Client: Which surface of the target does this binder cover?

Consultant: The target is a bacterial DUF3783 domain-containing protein. The 73-residue minibinder lays its sheet across a helix and a neighbouring strand, while its own helix meets the target's C-terminal helix. All structures and binding outcomes here are computed, with no measurement to confirm them.

Client: Here is the target sequence: MSGTTFKKVEASTRSLYGPRAMLVCGFSPADQDKLMRMTGDMGLSPLPMIFTTETDGTVCLGDLVNRPDQSGRGGDSPGLARAIVLSGITEAELHRILTAYRESGLPRPLWATLTPTSENWPLSELLAELDAERRAMENRKQP

And here is the starting binder: MVEYENVEPSQIYDYVRDVLDKYGVTKFELYLVNGSIIFRKRSERSGILYLFIVDYYERDGKNILEVYVYRLN

The two are predicted to dock like this:
Amino acid sequence: MSGTTFKKVEASTRSLYGPRAMLVCGFSPADQDKLMRMTGDMGLSPLPMIFTTETDGTVCLGDLVNRPDQSGRGGDSPGLARAIVLSGITEAELHRILTAYRESGLPRPLWATLTPTSENWPLSELLAELDAERRAMENRKQP
Amino acid sequence: MVEYENVEPSQIYDYVRDVLDKYGVTKFELYLVNGSIIFRKRSERSGILYLFIVDYYERDGKNILEVYVYRLN
Repeated sequence: MSGTTFKKVEASTRSLYGPRAMLVCGFSPADQDKLMRMTGDMGLSPLPMIFTTETDGTVCLGDLVNRPDQSGRGGDSPGLARAIVLSGITEAELHRILTAYRESGLPRPLWATLTPTSENWPLSELLAELDAERRAMENRKQP
Repeated sequence: MVEYENVEPSQIYDYVRDVLDKYGVTKFELYLVNGSIIFRKRSERSGILYLFIVDYYERDGKNILEVYVYRLN
């Protein structure tokens, strides 16, 4: 058999890299409210939410995810891409968040998890990389 | 994330393989019949470690297959 190890999502308690946080970029205030309601209804352990401002594009991701919980008071960043960066949650929590988001009706964001590499990147660099990846995937899947 | 509609169980492996090939992952084994799995694989092309989530579920009478991919390093 292959060297791949499979785990059922419900059984995975393995944490992702970084401090526990959800970094939210490019969401309108109304969509931020929807997102907060979504996460609040999920029964997760407390998950700090950080909402970026327009000037946060130059801030390193590691600094952003260490900000205190803002619960939708952190700002509005309409000039930045719509993105969600998840840090320090379990794999099971990641799947639950993706599933709930799919059902929320919110527009599809760029998704990422924090990594030892990307924590040192300015937010704008991560967003550019995610957008480039999305465009590459859309070109190969074009309907 | 890549989403496919009207996927029969017998097609799941081929669809997942096609997605993973785009990331340079060719060695894996999939036992998903119904539900979700999550696994980590290193790209043979780039050396990047990826997390894959494969969901198979019904929505509006259609069988949906979704494959999520996240870079871990």

Evaluate the effect of R40W on the binder's affinity.

Consultant: Predicted affinity falls sharply, so R40 stays. From the binder's second strand, it forms a salt bridge with target E91 and lies against target R14, despite their like charges. With tryptophan, no reliable binding arrangement emerges. The lost bridge, the bulky ring or both could be responsible.

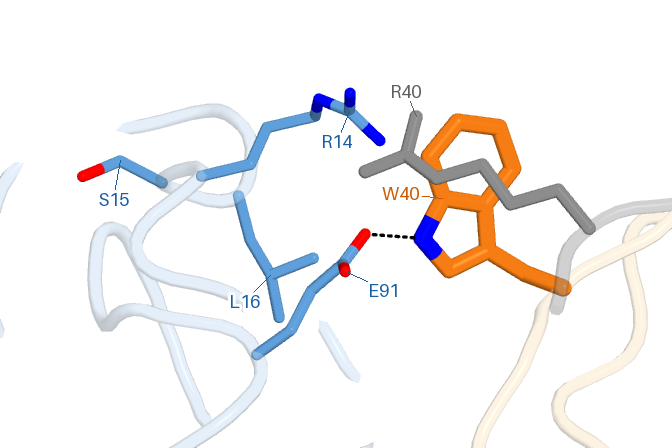
R40W beside target R14, S15, L16 and E91, with the old side chain gray, the new one orange and target residues blue. These views use one predicted model apiece and draw its polar contacts as dashes; the text counts only contacts that most of the models share.

Client: Is the Y31F candidate a poorer binder than the starting design?

Consultant: No, it is predicted to be equivalent, and is not kept. This loop tyrosine grazes target M1, while phenylalanine grazes target F6, and binder F39 loses contact with target T4. These peripheral contacts seem to matter little.

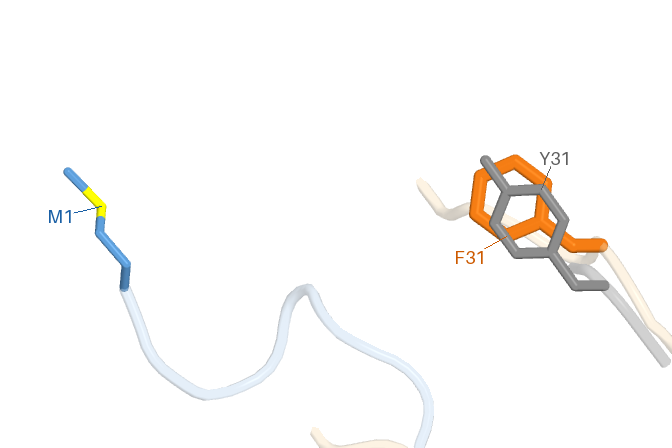
Y31F with target M1.

Client: Is K22F bad news for binding?

Consultant: No, the prediction is very good news, and this becomes the best design so far. The lysine, in the binder's helix, rests against target M137 and R140; phenylalanine keeps both and adds A136. The binder shifts, so its D21 forms a salt bridge with target R140 and its Y23 a hydrogen bond with target E133, while its second strand gives up contacts with target T4, K7 and V9. The gain could reflect the added packing or the removal of a positive charge beside R140.

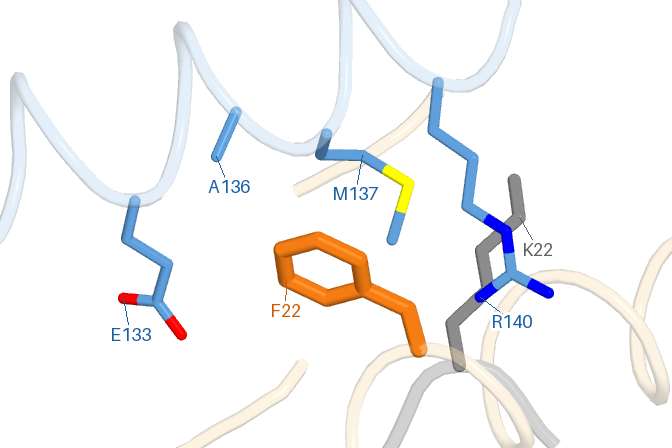
K22F with target E133, A136, M137 and R140.

Client: With Y57F, does the binder become less sticky?

Consultant: No, it is modelled as equally sticky, and tyrosine stays. Either ring, on the third strand, leans against target R102, so the hydroxyl appears dispensable.

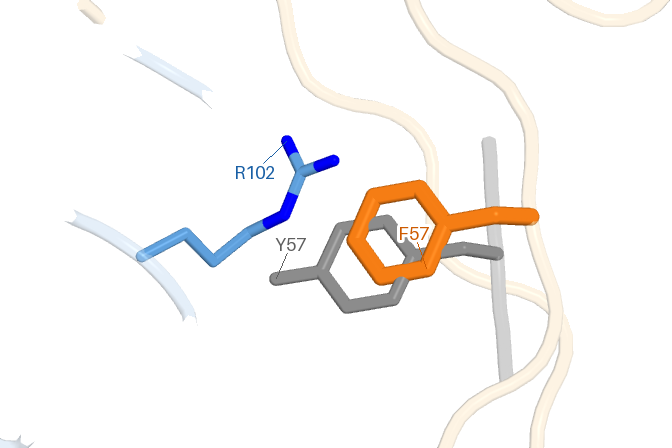
Y57F with target R102.

Client: Does the N73R candidate hold the target more tightly?

Consultant: Seemingly not; its predicted grip loosens, and the change is dropped. The binder's terminal asparagine makes a backbone hydrogen bond with target T117, whereas arginine only skims the target loop from T115 to T117. The longer side chain may keep the chain end from settling where that bond can form.

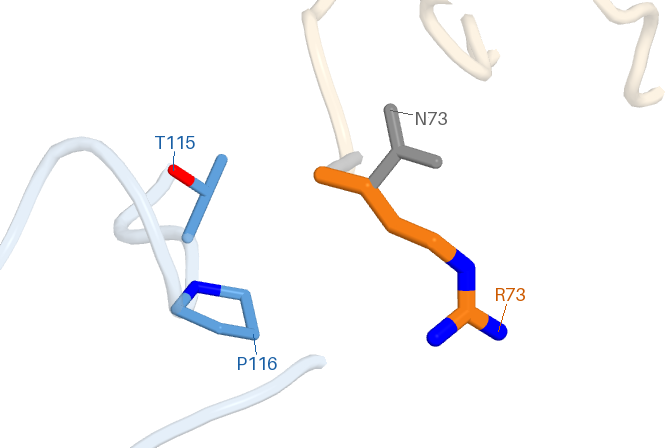
N73R with target T115 and P116.

Client: What effect does Y70F have on affinity?

Consultant: Computed affinity rises greatly, making this, with K22F, the best design so far. Both rings reach from the fourth strand to target L94, L98, W111, A112 and T113. That patch is largely nonpolar, and burying a hydroxyl without a partner is costly, which plausibly explains the preference. Contacts also appear elsewhere, including a salt bridge between binder D18 and target R140.

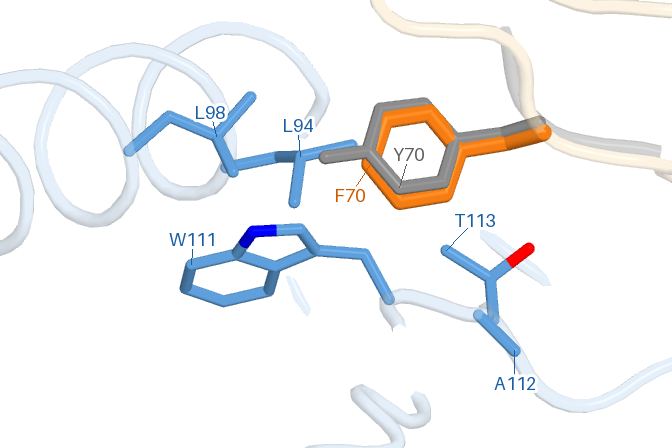
Y70F with target L94, L98, W111, A112 and T113.

Client: On this new background, does Y57F give a poorer binder?

Consultant: No, an equivalent one is expected, so tyrosine again stays. Both rings still meet target R102. Binder K27 and K41 gain hydrogen bonds to target T4, with no evident benefit.

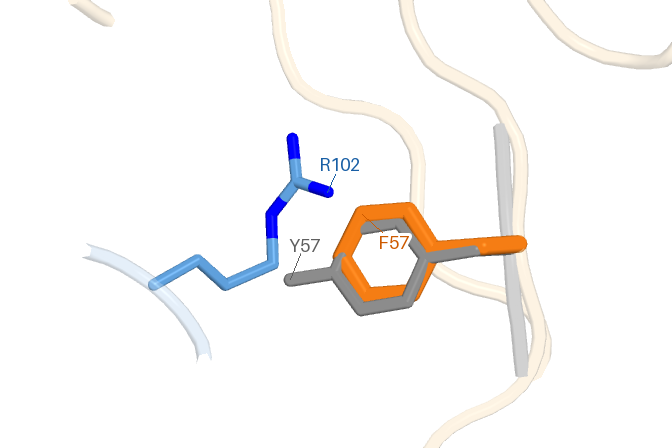
Y57F beside target R102.

Client: Does D21S spell trouble for binding?

Consultant: It is predicted to be neither good nor bad, and is not adopted. This helix position trades its salt bridge with target R140 for a hydrogen bond, suggesting that a neutral polar partner is enough here.

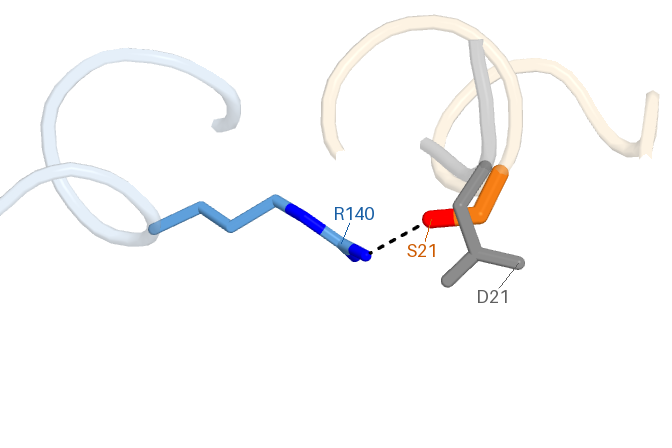
D21S with target R140.

Client: Does E66D make the binder less sticky?

Consultant: No, computed stickiness is similar, and glutamate stays. On the fourth strand, it forms a salt bridge with target R102, which the shorter aspartate scarcely reaches. Binder D55 also pairs with that arginine, perhaps cushioning the loss.

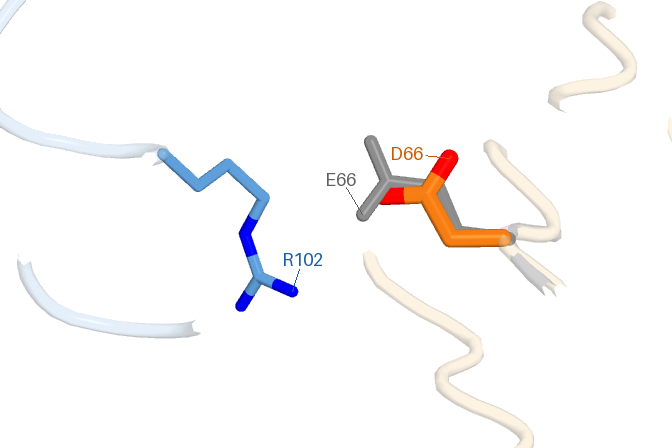
E66D with target R102.

Client: Does V2L tighten the binder's hold?

Consultant: Apparently not; the modelled hold stays similar, so valine remains. From the first strand, valine contacts target M137 and K141. Leucine keeps only M137, and binder E3 loses its backbone hydrogen bond with target K141. The contacts do not explain why those losses are tolerated.

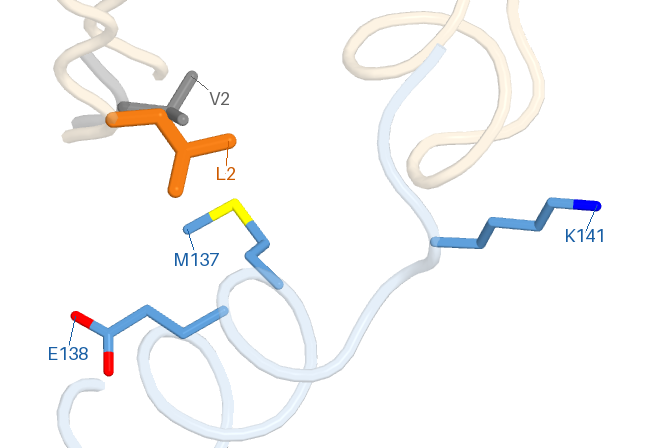
V2L with target M137, E138 and K141.

Client: Assess how L32Y affects affinity.

Consultant: No discernible effect is predicted, and leucine stays. Neither side chain makes lasting contact with the target from this binder loop, so the larger ring presumably has nothing to grip.

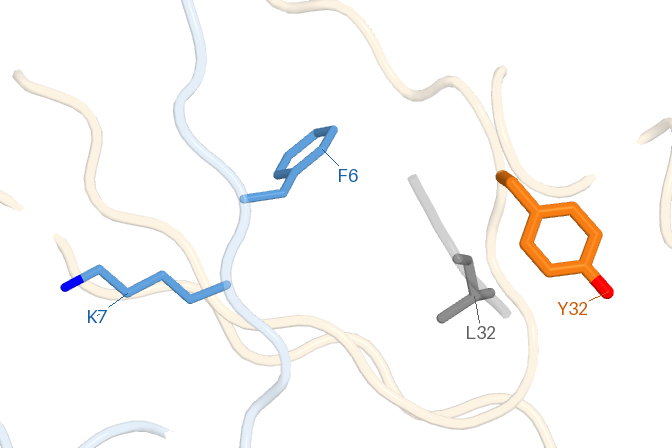
L32Y with target F6 and K7.

Client: Is the F22Q candidate a poorer binder than the best design so far?

Consultant: No, it is computed to be equivalent, though phenylalanine is retained. Glutamine keeps the helix's contacts with target M137 and R140 but loses A136. Since a neutral polar residue does about as well as the ring, the earlier gain probably owes more to removing lysine than to adding an aromatic group.

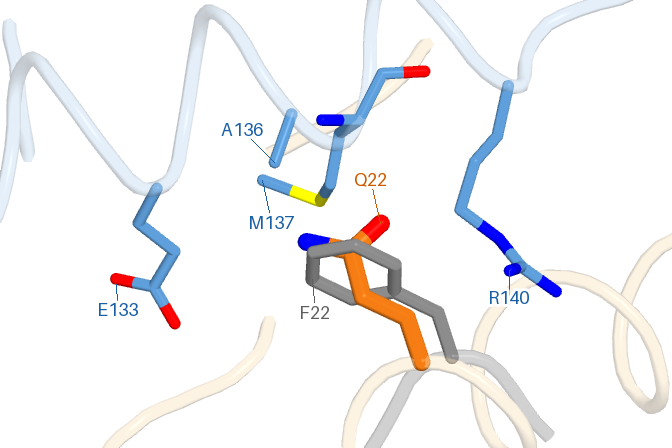
F22Q with target E133, A136, M137 and R140.

Client: Would Y57Q be bad news for binding?

Consultant: Neither bad nor good, by the prediction, so it is set aside. Glutamine only brushes target R102, where the ring lies against it. Binder R59, on the same strand, now contacts that arginine, possibly replacing some packing while bringing like charges together.

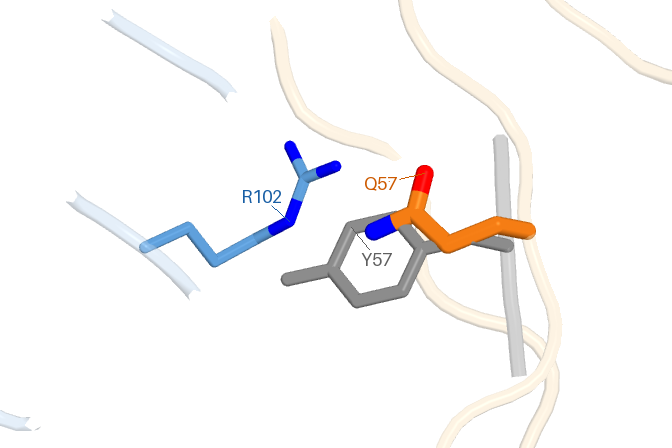
Y57Q with target R102.

Client: With I37A, is the binder less sticky?

Consultant: No, it is predicted to be stickier, and becomes the best design so far. Isoleucine on the second strand has only a glancing contact with target V9, and alanine has none that persists. Elsewhere, binder I53 gains contact with target L98, while binder L30 leaves target F6. A smaller side chain may let the sheet settle against the target helix, but the contacts at this position do not explain the gain themselves.

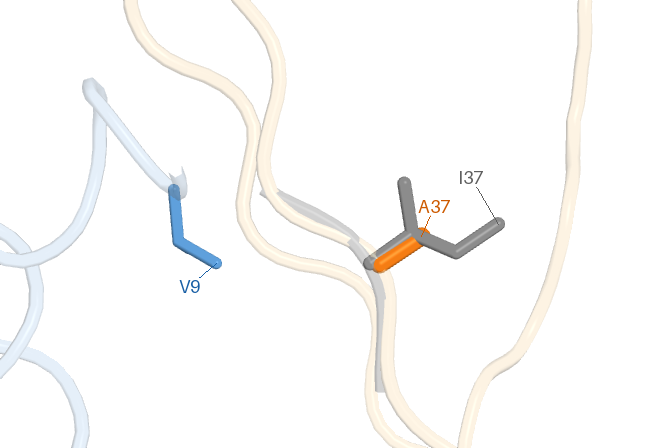
I37A with target V9.

Client: Does the S10Y candidate grip more tightly?

Consultant: Seemingly not; its expected grip is much the same, and serine stays. This part of the binder's helix lies away from the interface with either residue.

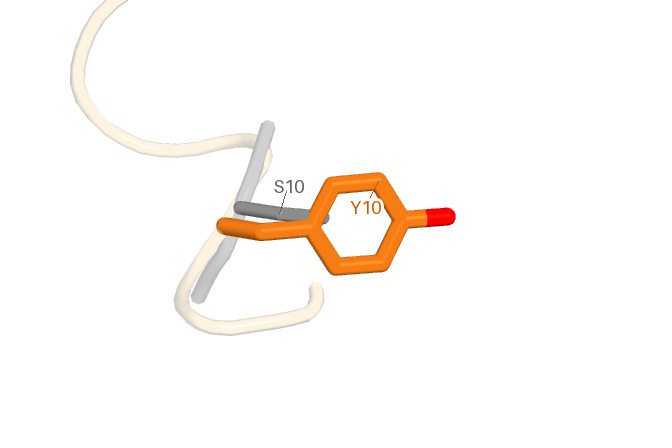
S10Y, with no target residue near enough to draw.

Client: What does R59K do to affinity?

Consultant: Predicted affinity hardly moves, so arginine remains. On the third strand, it has no consistent target partner in the best design so far, and lysine, with the same charge, only just reaches target R102.

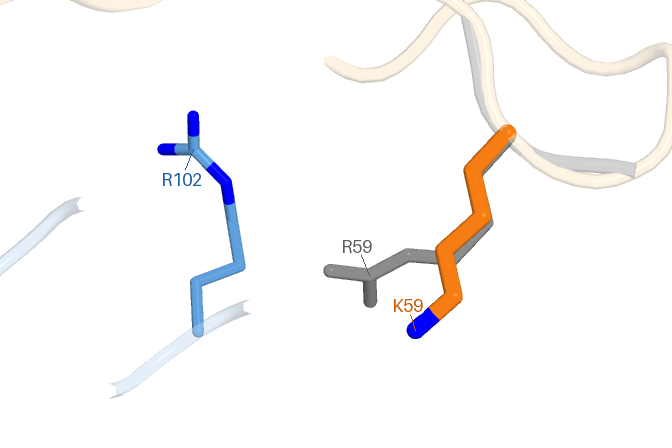
R59K with target R102.

Client: Is the F22E candidate a weaker binder?

Consultant: No, it is modelled as comparable, and is not carried forward. Glutamate loses target A136 but keeps M137 and R140, forming a salt bridge with the latter as binder D18 loses its own. The bridges may simply substitute for one another. With aromatic, neutral polar and acidic residues all faring alike, lysine's positive charge looks like the original liability.

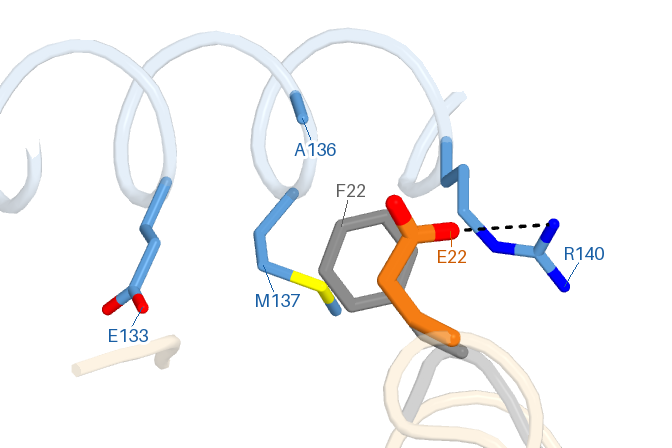
F22E with target E133, A136, M137 and R140.

Client: Does Y68F give a firmer hold?

Consultant: Apparently not; the computed hold is similar, and tyrosine stays. Either ring on the fourth strand rests against target L98 and W111. This hydroxyl may be more accessible to water than the one removed at binder position 70, although the contacts alone cannot establish that.

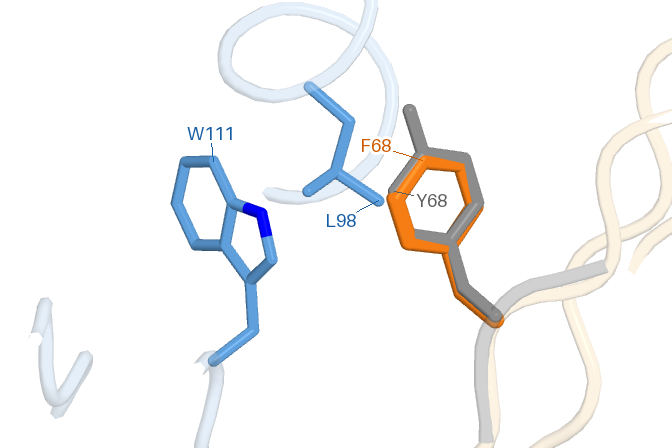
Y68F with target L98 and W111.

Client: Which design comes out best overall?

Consultant: The one carrying K22F, I37A and Y70F, which is predicted to bind far better than the start and has a confidently modelled interface.

Its sequence is: MVEYENVEPSQIYDYVRDVLDFYGVTKFELYLVNGSAIFRKRSERSGILYLFIVDYYERDGKNILEVYVFRLN

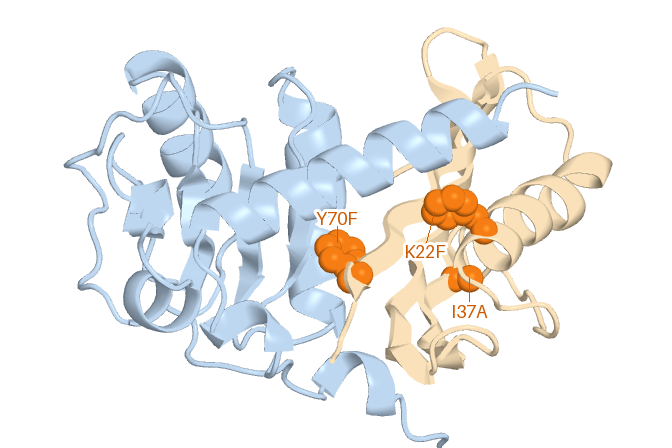
The whole final complex, with the target pale blue, the binder pale orange and the side chains changed by K22F, I37A and Y70F as orange spheres.

Client: So what does this target want from a binder?

Consultant: The predictions favor nonpolar side chains over the target's L94, L98 and W111 patch, supplied by binder I53, Y68 and F70. Phenylalanine is strongly preferred to tyrosine at position 70, while either serves at 68. Facing target M137 and R140, binder position 22 accepts phenylalanine, glutamine or glutamate, and lysine is the residue to avoid. At binder position 37, small alanine is favored over isoleucine.

They also favor keeping two polar contacts: binder R40 with target E91, and binder N73 with target T117. Avoid tryptophan at the first and arginine at the second. Binder positions 21, 57 and 66, which meet target R140 or R102, tolerate the individual changes tried, and adding aromatic bulk at positions 10 or 32, off the contact surface, brings no predicted gain.